# Reading a Minibinder Interface, Change by Change

Our target is the ATP-binding protein of an energy-coupling factor ABC transporter from Micrococcaceae. Its site is a set of largely hydrophobic β-strands, flanked by helices and loops, with which the binder pairs strands of its own.

Target sequence: MPTVAEDIDLSLRRAAAVEGSALSGEQRLERIRELLRERGLEHLENQSVFTLSGGEKQLAALTSVLAARPQILLLDEPTTLLDLRNRARLLKHLESLDQMLVLSTHDLDLAASCDEAVIIHDGRLLAQGDAGQLVQQYRTWCAEGFPNEGASEDPDSSGGAHGR

Starting 71-residue minibinder: MRAEVEELPRGVRLRIPFGNYELVIDFEGDDVRVRVIDLDDPDDTIEASWENSGLPVPRSESRRRFAILDP

Computed backbone of the complex, before any changes:
Amino acid sequence: MPTVAEDIDLSLRRAAAVEGSALSGEQRLERIRELLRERGLEHLENQSVFTLSGGEKQLAALTSVLAARPQILLLDEPTTLLDLRNRARLLKHLESLDQMLVLSTHDLDLAASCDEAVIIHDGRLLAQGDAGQLVQQYRTWCAEGFPNEGASEDPDSSGGAHGR
Amino acid sequence: MRAEVEELPRGVRLRIPFGNYELVIDFEGDDVRVRVIDLDDPDDTIEASWENSGLPVPRSESRRRFAILDP
Repeated sequence: MPTVAEDIDLSLRRAAAVEGSALSGEQRLERIRELLRERGLEHLENQSVFTLSGGEKQLAALTSVLAARPQILLLDEPTTLLDLRNRARLLKHLESLDQMLVLSTHDLDLAASCDEAVIIHDGRLLAQGDAGQLVQQYRTWCAEGFPNEGASEDPDSSGGAHGR
Repeated sequence: MRAEVEELPRGVRLRIPFGNYELVIDFEGDDVRVRVIDLDDPDDTIEASWENSGLPVPRSESRRRFAILDP
């Protein structure tokens, strides 16, 4: 299918259509290269999205979403497939954004870097508040058990997740 | 500006204000439903995918980082 650059260009063009502001083809290419360089992905510019590794696909997909300059960014497990170097680059980039960011994660350092968090456990609200404090509380509950006791945090509890 | 949380029969609803909009996320089992409500025009509701999505609402200066653990 498309190259990494072509995928990002589609997002830039969609954003321009919504916002009513357009960049020339040369301006979009320069923007694409800047976005890729910021994330250490410049070597993938002309590579087919189909040939990317799982981590490369994750970073390219996030780059494409970010290219549209959304006001709210929704991220589901954004660091799961990343090696340590790419994870650090993503986290630094996310920290620099001025948009609202809502993310689900089990990456506790990422969660602790947020302003506010909620813990949803067994489909129920367990806690809400300052992200740093909640992450510390969550670590304690993972190690010692959750207060509701109705949840299975047993390592052998394979029936609660998809058989992946 | 704090998120509001309410319990649903099968899960949890988060209401997160963002400028003149409200982001509503329902976690019900494995189902996650995302809506954006324009508080100046509530009938104009935008649905979105939970996974790695951007929402095309008007630009706002509000910067917030909100984490959801163990959903």

All structures and effects on binding described here are computed predictions, not laboratory measurements. Each round makes changes to the template, the best binder so far.

## 1. A67→V

Binder A67 sits in the C-terminal strand, against target A111, C114 and A117. What does A67→V do?

It is predicted to stabilize the complex and enters the template. Valine keeps those neighbours and adds target L103, probably filling spare hydrophobic space.

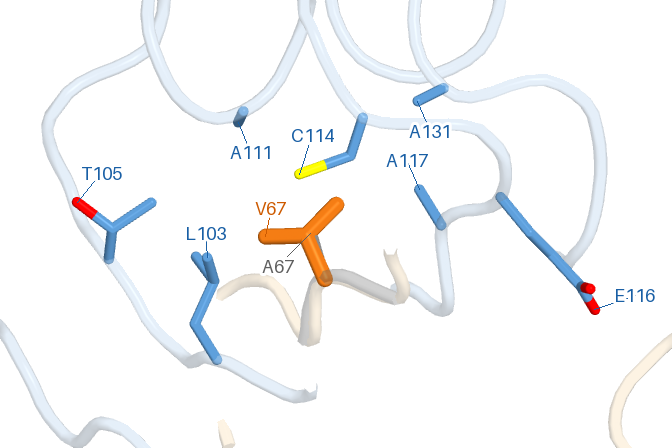
A67→V near target L103, A111, C114 and A117, with the old side chain gray, the new orange and target residues blue. The close-ups each come from a single predicted structure, whose polar contacts are dashed; the text follows the consensus of the predictions, so the two can differ.

## 2. L23→Y, F66→Y

In the binder's strands, L23 grazes target I72, L74 and V102, while F66 rests on target M100, V102 and E116. What if both become tyrosine?

We get a far poorer predicted binder. Y23 meets target I72, and Y66 keeps its predecessor's contacts. A hydroxyl may be awkwardly buried, but we cannot separate the changes.

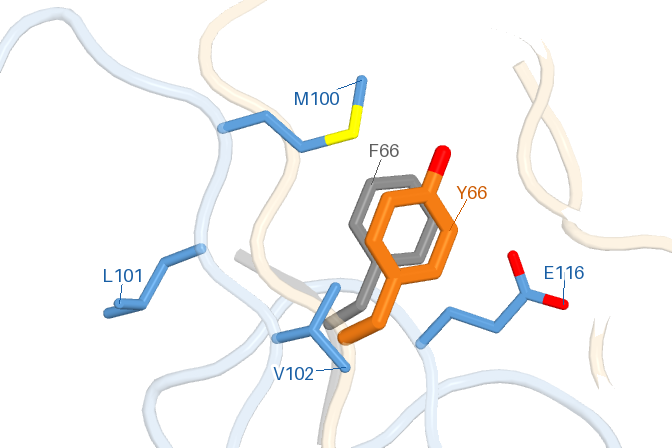
F66→Y beside target M100, V102 and E116.

## 3. L55→I

Binder strand residue L55 lies against target I72 and L74. Does moving its branch point with L55→I matter?

The prediction hardly moves, and the template stays. Isoleucine makes the same contacts, so either shape seems to fit.

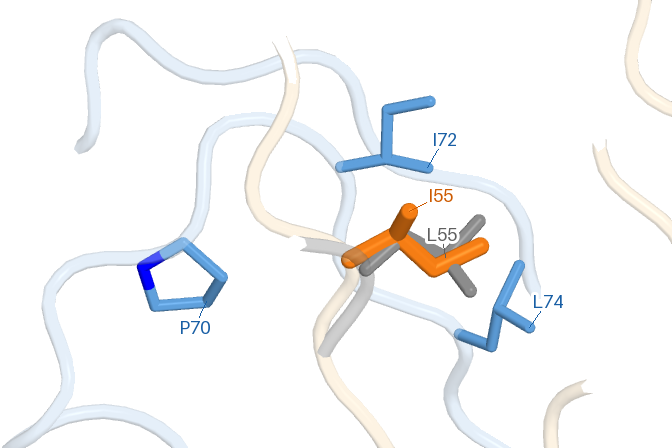
L55→I beside target P70, I72 and L74.

## 4. L55→R, V57→H, S60→H, R65→F

Binder L55 and loop residue V57 touch target I72, S60 skims Q71 and M100, and strand residue R65 hydrogen-bonds to the target backbone at L94 and L97. What follows from replacing all four?

This is expected to hurt badly. No reliable binding arrangement emerges, leaving no contacts to explain why.

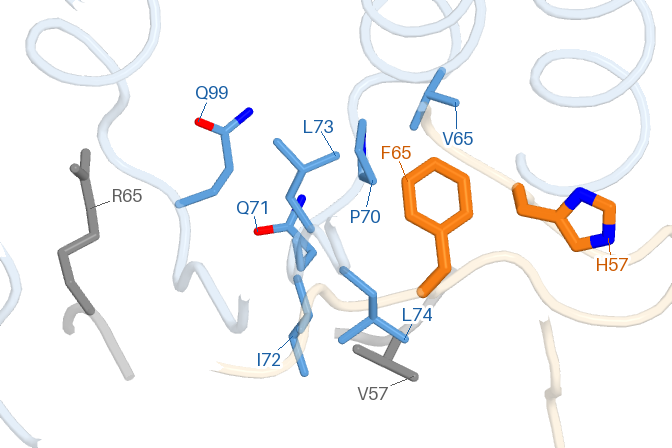
R65→F and V57→H, laid onto the earlier pose, near target Q71, I72 and Q99.

## 5. S53→D, S62→A

Binder S53 pairs with and leans on target L74, while loop residue S62 brushes D98, Q99 and M100. How do aspartate and alanine fare?

The variant is far inferior by the score. D53 keeps only the backbone pairing, and A62 has no lasting partner. A charge beside leucine may be costly.

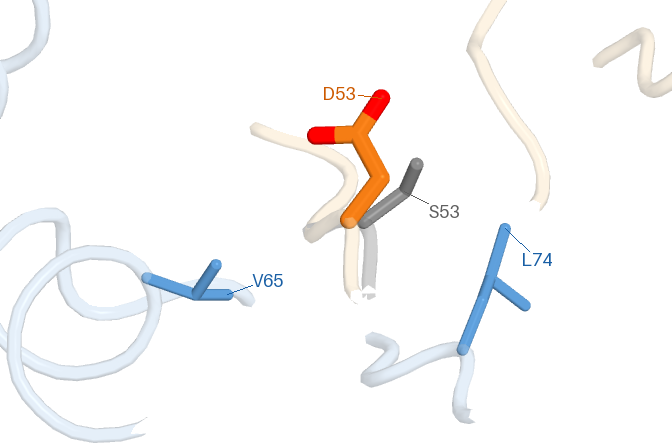
S53→D near target V65 and L74.

## 6. L23→R, F27→M, F66→I, P71→A

Binder L23 and F66 lie by target V102, strand residue F27 meets I120, and terminal P71 meets S104. What do these replacements bring?

They are predicted to destabilize the complex severely, leaving the binder's placement uncertain. Arginine among hydrophobic residues is one possible cause.

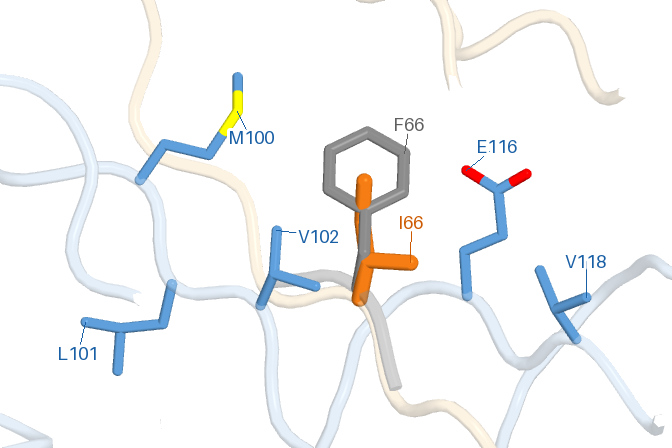
F66→I near target M100, V102 and V118.

## 7. R65→F, V67→N

Binder R65 bonds to the target backbone at L94 and L97, and V67 nestles among L103, A111, C114 and A117. Suppose the first turns nonpolar and the second polar?

The result is a poorer predicted binder. Strand pairing survives, but F65 loses those bonds while gaining target L103, and N67 loses A117. Either loss could contribute.

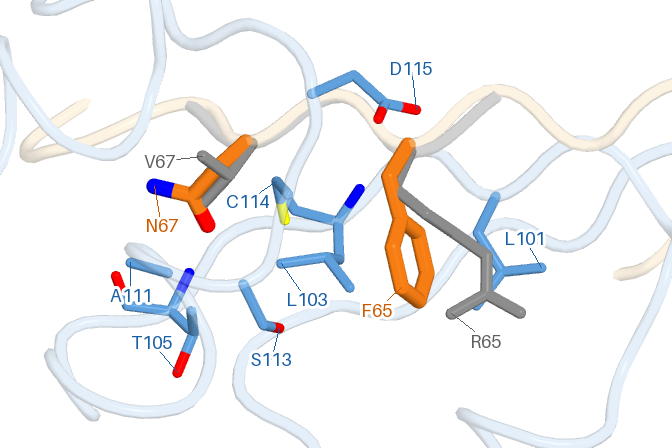
R65→F and V67→N among target L101, L103, A111 and C114.

## 8. N52→S, L55→V, V67→E, L69→F

All four sit in the binder's pairing strands: N52 bonds to target Q58, L55 touches I72, V67 faces L103, and L69 meets I119 and Y138. What would you expect?

The set is far inferior by the score and has no dependable pose. Burying glutamate at position 67 is a plausible, unisolated cause.

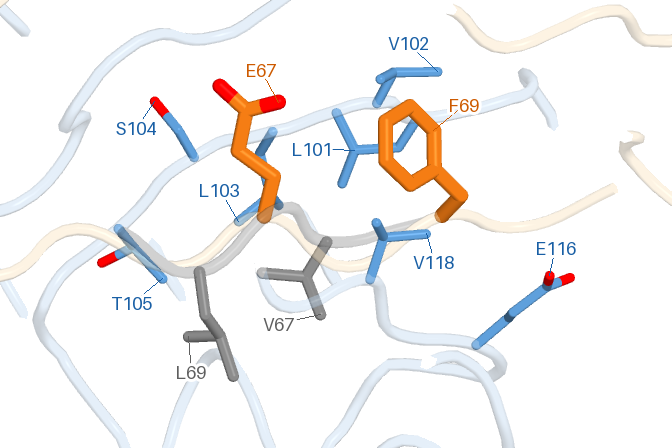
V67→E and L69→F, laid onto the earlier pose, near target L103, T105 and V118.

## 9. L55→R, R59→E, F66→A, I68→Q

Binder L55, F66 and I68 cover target I72, V102 and I120, respectively, while loop residue R59 touches Q71. How does the complex respond?

The changes are expected to hurt greatly, and the binder cannot be placed with confidence. Stripping several hydrophobic side chains at once probably costs too much.

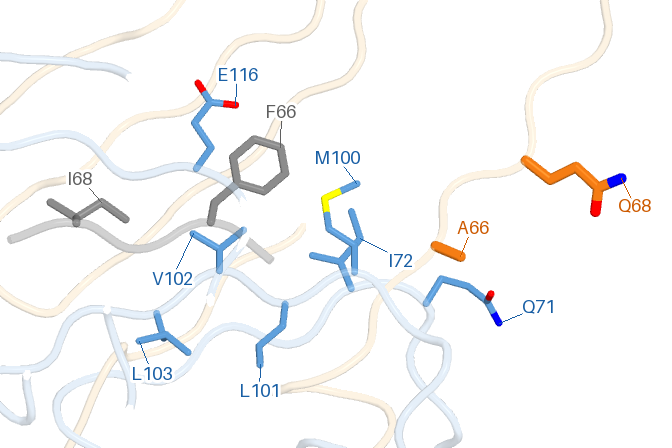
F66→A and I68→Q, laid onto the earlier pose, near target I72, M100 and V102.

## 10. F27→Y

Binder F27 leans on target I120. What does an added hydroxyl do?

The score is about level, so F27 stays. Tyrosine still meets I120, and shifts elsewhere may cancel: binder L14 gains target V118, while binder D70 loses its bond to H121.

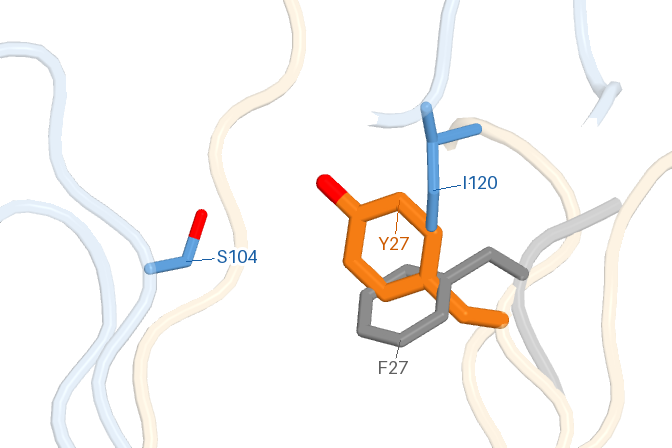
F27→Y beside target S104 and I120.

## 11. A3→G, E4→Y, N52→D, V57→I

Binder A3 bonds through its backbone to target E116 and Q128, E4 has no regular partner, N52 bonds to Q58 and L74, and V57 touches I72. Where does this combination lead?

It yields a far poorer predicted binder. G3 and Y4 only skim the target, I57 keeps I72, and D52 disengages. Disrupted strand pairing may be responsible.

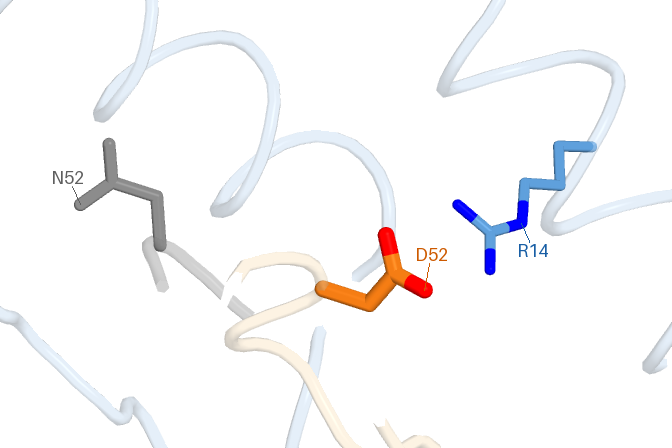
N52→D near target R14, with the old binder laid onto the new pose.

## 12. E51→G, N52→M, P56→R, L69→M

In the binder's loops, E51 sits near the similarly charged target D76, and P56 has no stable partner. Binder N52 bonds to target Q58, and L69 meets I119 and Y138. What is your guess?

The set is predicted to stabilize the complex and becomes the template. G51 pairs with the backbone of target D76, M52 reaches A61, L62 and L75, R56 forms a salt bridge with E19, and M69 adds A111 and V135. Less repulsion, a new charge pair and fuller packing may all contribute.

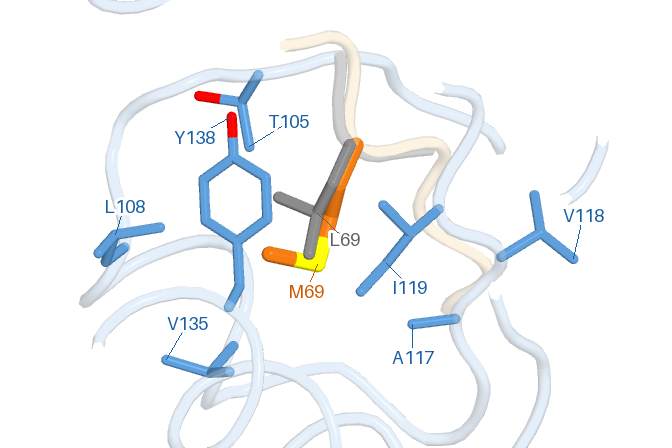
L69→M among target I119, V135 and Y138.

## 13. L55→K, D70→G

Binder L55 covers target I72 and L74, while D70, in the tail, only brushes the region around I120 and Y138. What happens with lysine and glycine?

The prediction is essentially unchanged, and the template stays. G70 remains peripheral. K55 loses L74 but keeps its backbone pairing and I72, perhaps using its hydrocarbon stem.

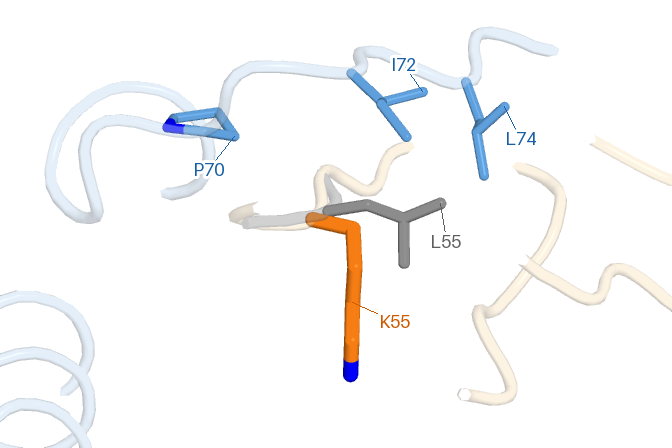
L55→K beside target P70, I72 and L74.

## 14. L55→I, F66→Y

Binder L55 still covers target I72 and L74, and F66 now touches V102, E116 and V118. How do these familiar changes behave together?

They make a better predicted binder, and both are carried forward. I55 keeps the same partners, while Y66 trades V118 for M100. The contacts leave the gain unclear, but round 2's setback now seems due to L23→Y or the earlier template.

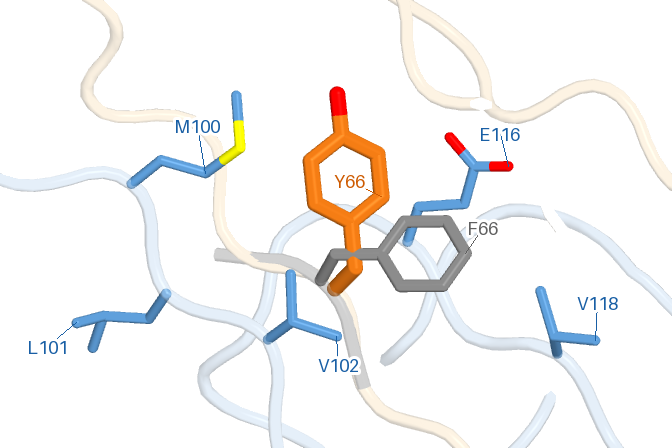
F66→Y among target M100, V102, E116 and V118.

## 15. R2→S

Near the binder's N-terminus, R2 hydrogen-bonds to target Q128. What does shortening it do?

The designs score about alike, so R2 remains. Serine loses the bond and just grazes target E116, suggesting that the bond adds little.

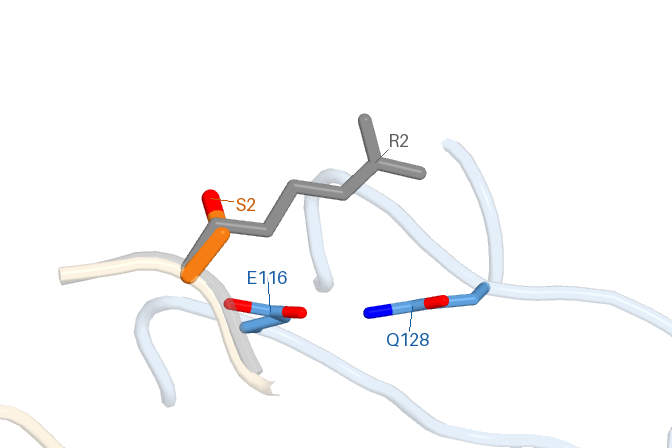
R2→S near target E116 and Q128.

## 16. V57→P

The backbone of binder V57 bonds to target Q71. How does this loop take to proline?

The change is expected to hurt. P57 keeps the bond and settles against Q71 and I72, but binder G51 loses its pairing with target L75. The rigid ring may strain the intervening strand.

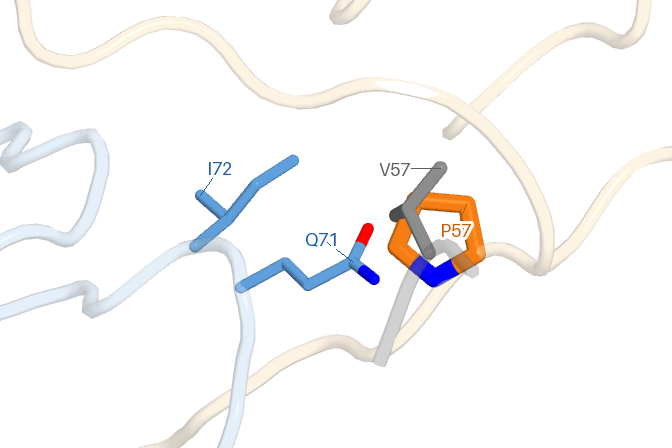
V57→P beside target Q71 and I72.

## 17. V57→P, R59→P

Binder V57 bonds to target Q71, while R59 now has no consistent partner. What if both become proline?

The pair is far inferior by the score. P57 touches Q71 without the bond, P59 scarcely reaches it, and binder R56 loses its bond to the backbone of target R69. The loop probably needs conformations that proline restricts.

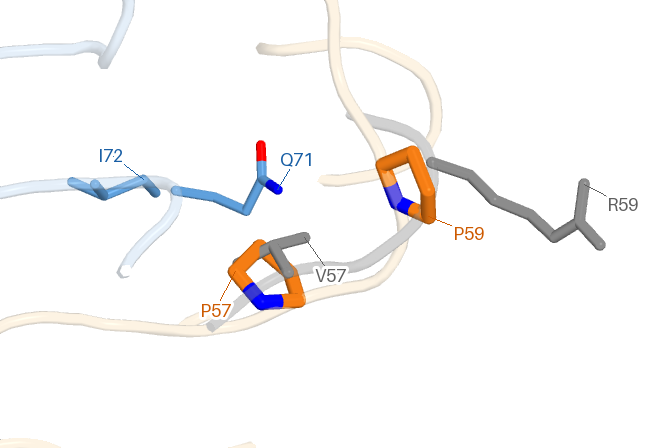
V57→P and R59→P near target Q71 and I72.

## 18. E7→F, R65→F, V67→M, D70→L

Binder E7, in the first strand, forms a salt bridge with target R124. Binder R65 bonds to target L94 and L97, V67 fills the pocket by A111, and D70 bonds to H121. How does a more hydrophobic version fare?

It is predicted to destabilize the complex greatly. F7 loses the bridge, while F65 now pairs with target L101, M67 with L101 and L103, and L70 with V118 and I120. The strand appears to slip out of register, perhaps to accommodate the new side chains.

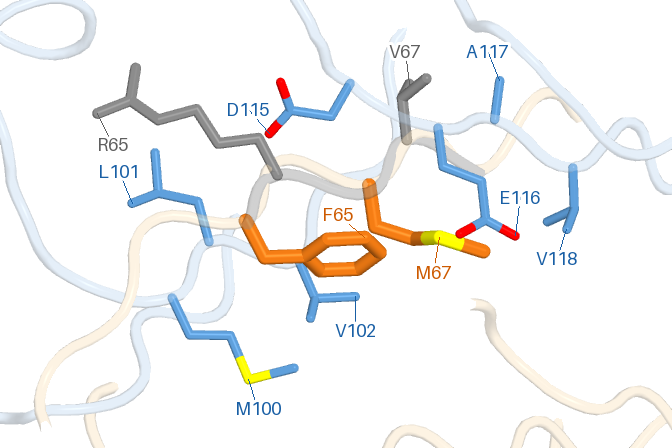
V67→M and R65→F near target L101, E116 and V118.

## 19. E4→G

Binder E4, in the first strand, lightly contacts target Q128. What does removing its side chain do?

The predicted effect is negligible, and the template stands. G4 has no lasting target contact, so this side chain seems dispensable.

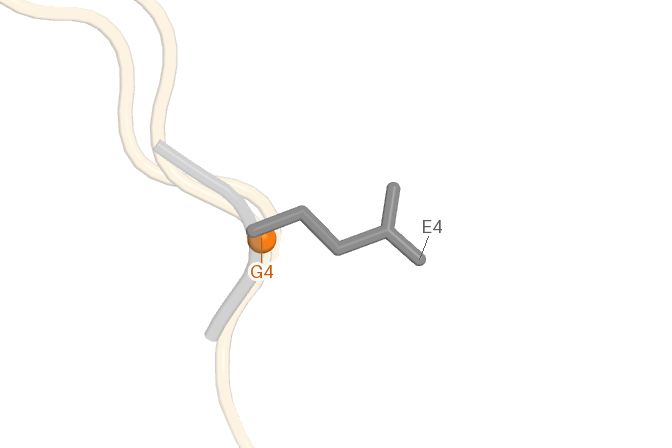
E4→G, with no target residue close enough to be drawn.

## What the target wants

The best design comes from round 14 and carries E51→G, N52→M, L55→I, P56→R, F66→Y, A67→V and L69→M. It is a far better predicted binder than the start, with a confidently modelled interface.

Final sequence: MRAEVEELPRGVRLRIPFGNYELVIDFEGDDVRVRVIDLDDPDDTIEASWGMSGIRVPRSESRRRYVIMDP

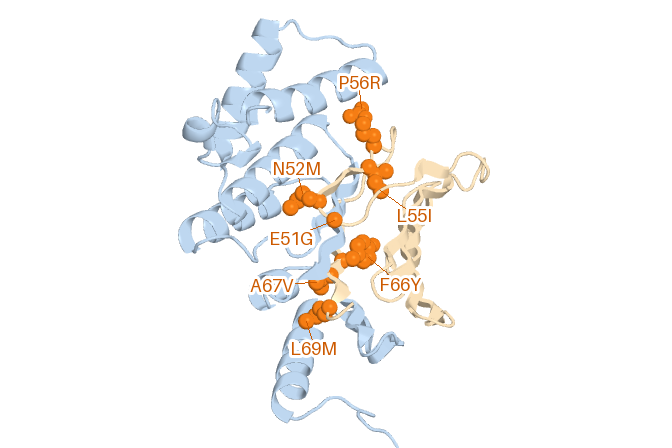
The final complex, with the target pale blue, the binder pale orange and side chains that differ from the start as orange spheres.

The predictions favor a binder anchored by backbone pairing, with its residues 51–55 along target Q71–D76 and its residues 64–69 between target L101–L103 and D115–I120. On that frame they favor an aromatic ring at binder position 66, compact hydrophobic valine at 67, and an arginine at 65 that reaches the target backbone. Glycine at 51, methionines at 52 and 69, and arginine at 56 facing target E19 are favored as a group. Position 55 accepts leucine or isoleucine, and even lysine in one combination, while positions 2 and 4 seem to matter little.

The predictions disfavor proline at binder position 57, especially with another at 59. Less certainly, because these changes came with others, they argue against aspartate at 52 or 53, tyrosine or arginine at 23, phenylalanine at 65, losing the ring at 66, and polar or longer side chains at 67.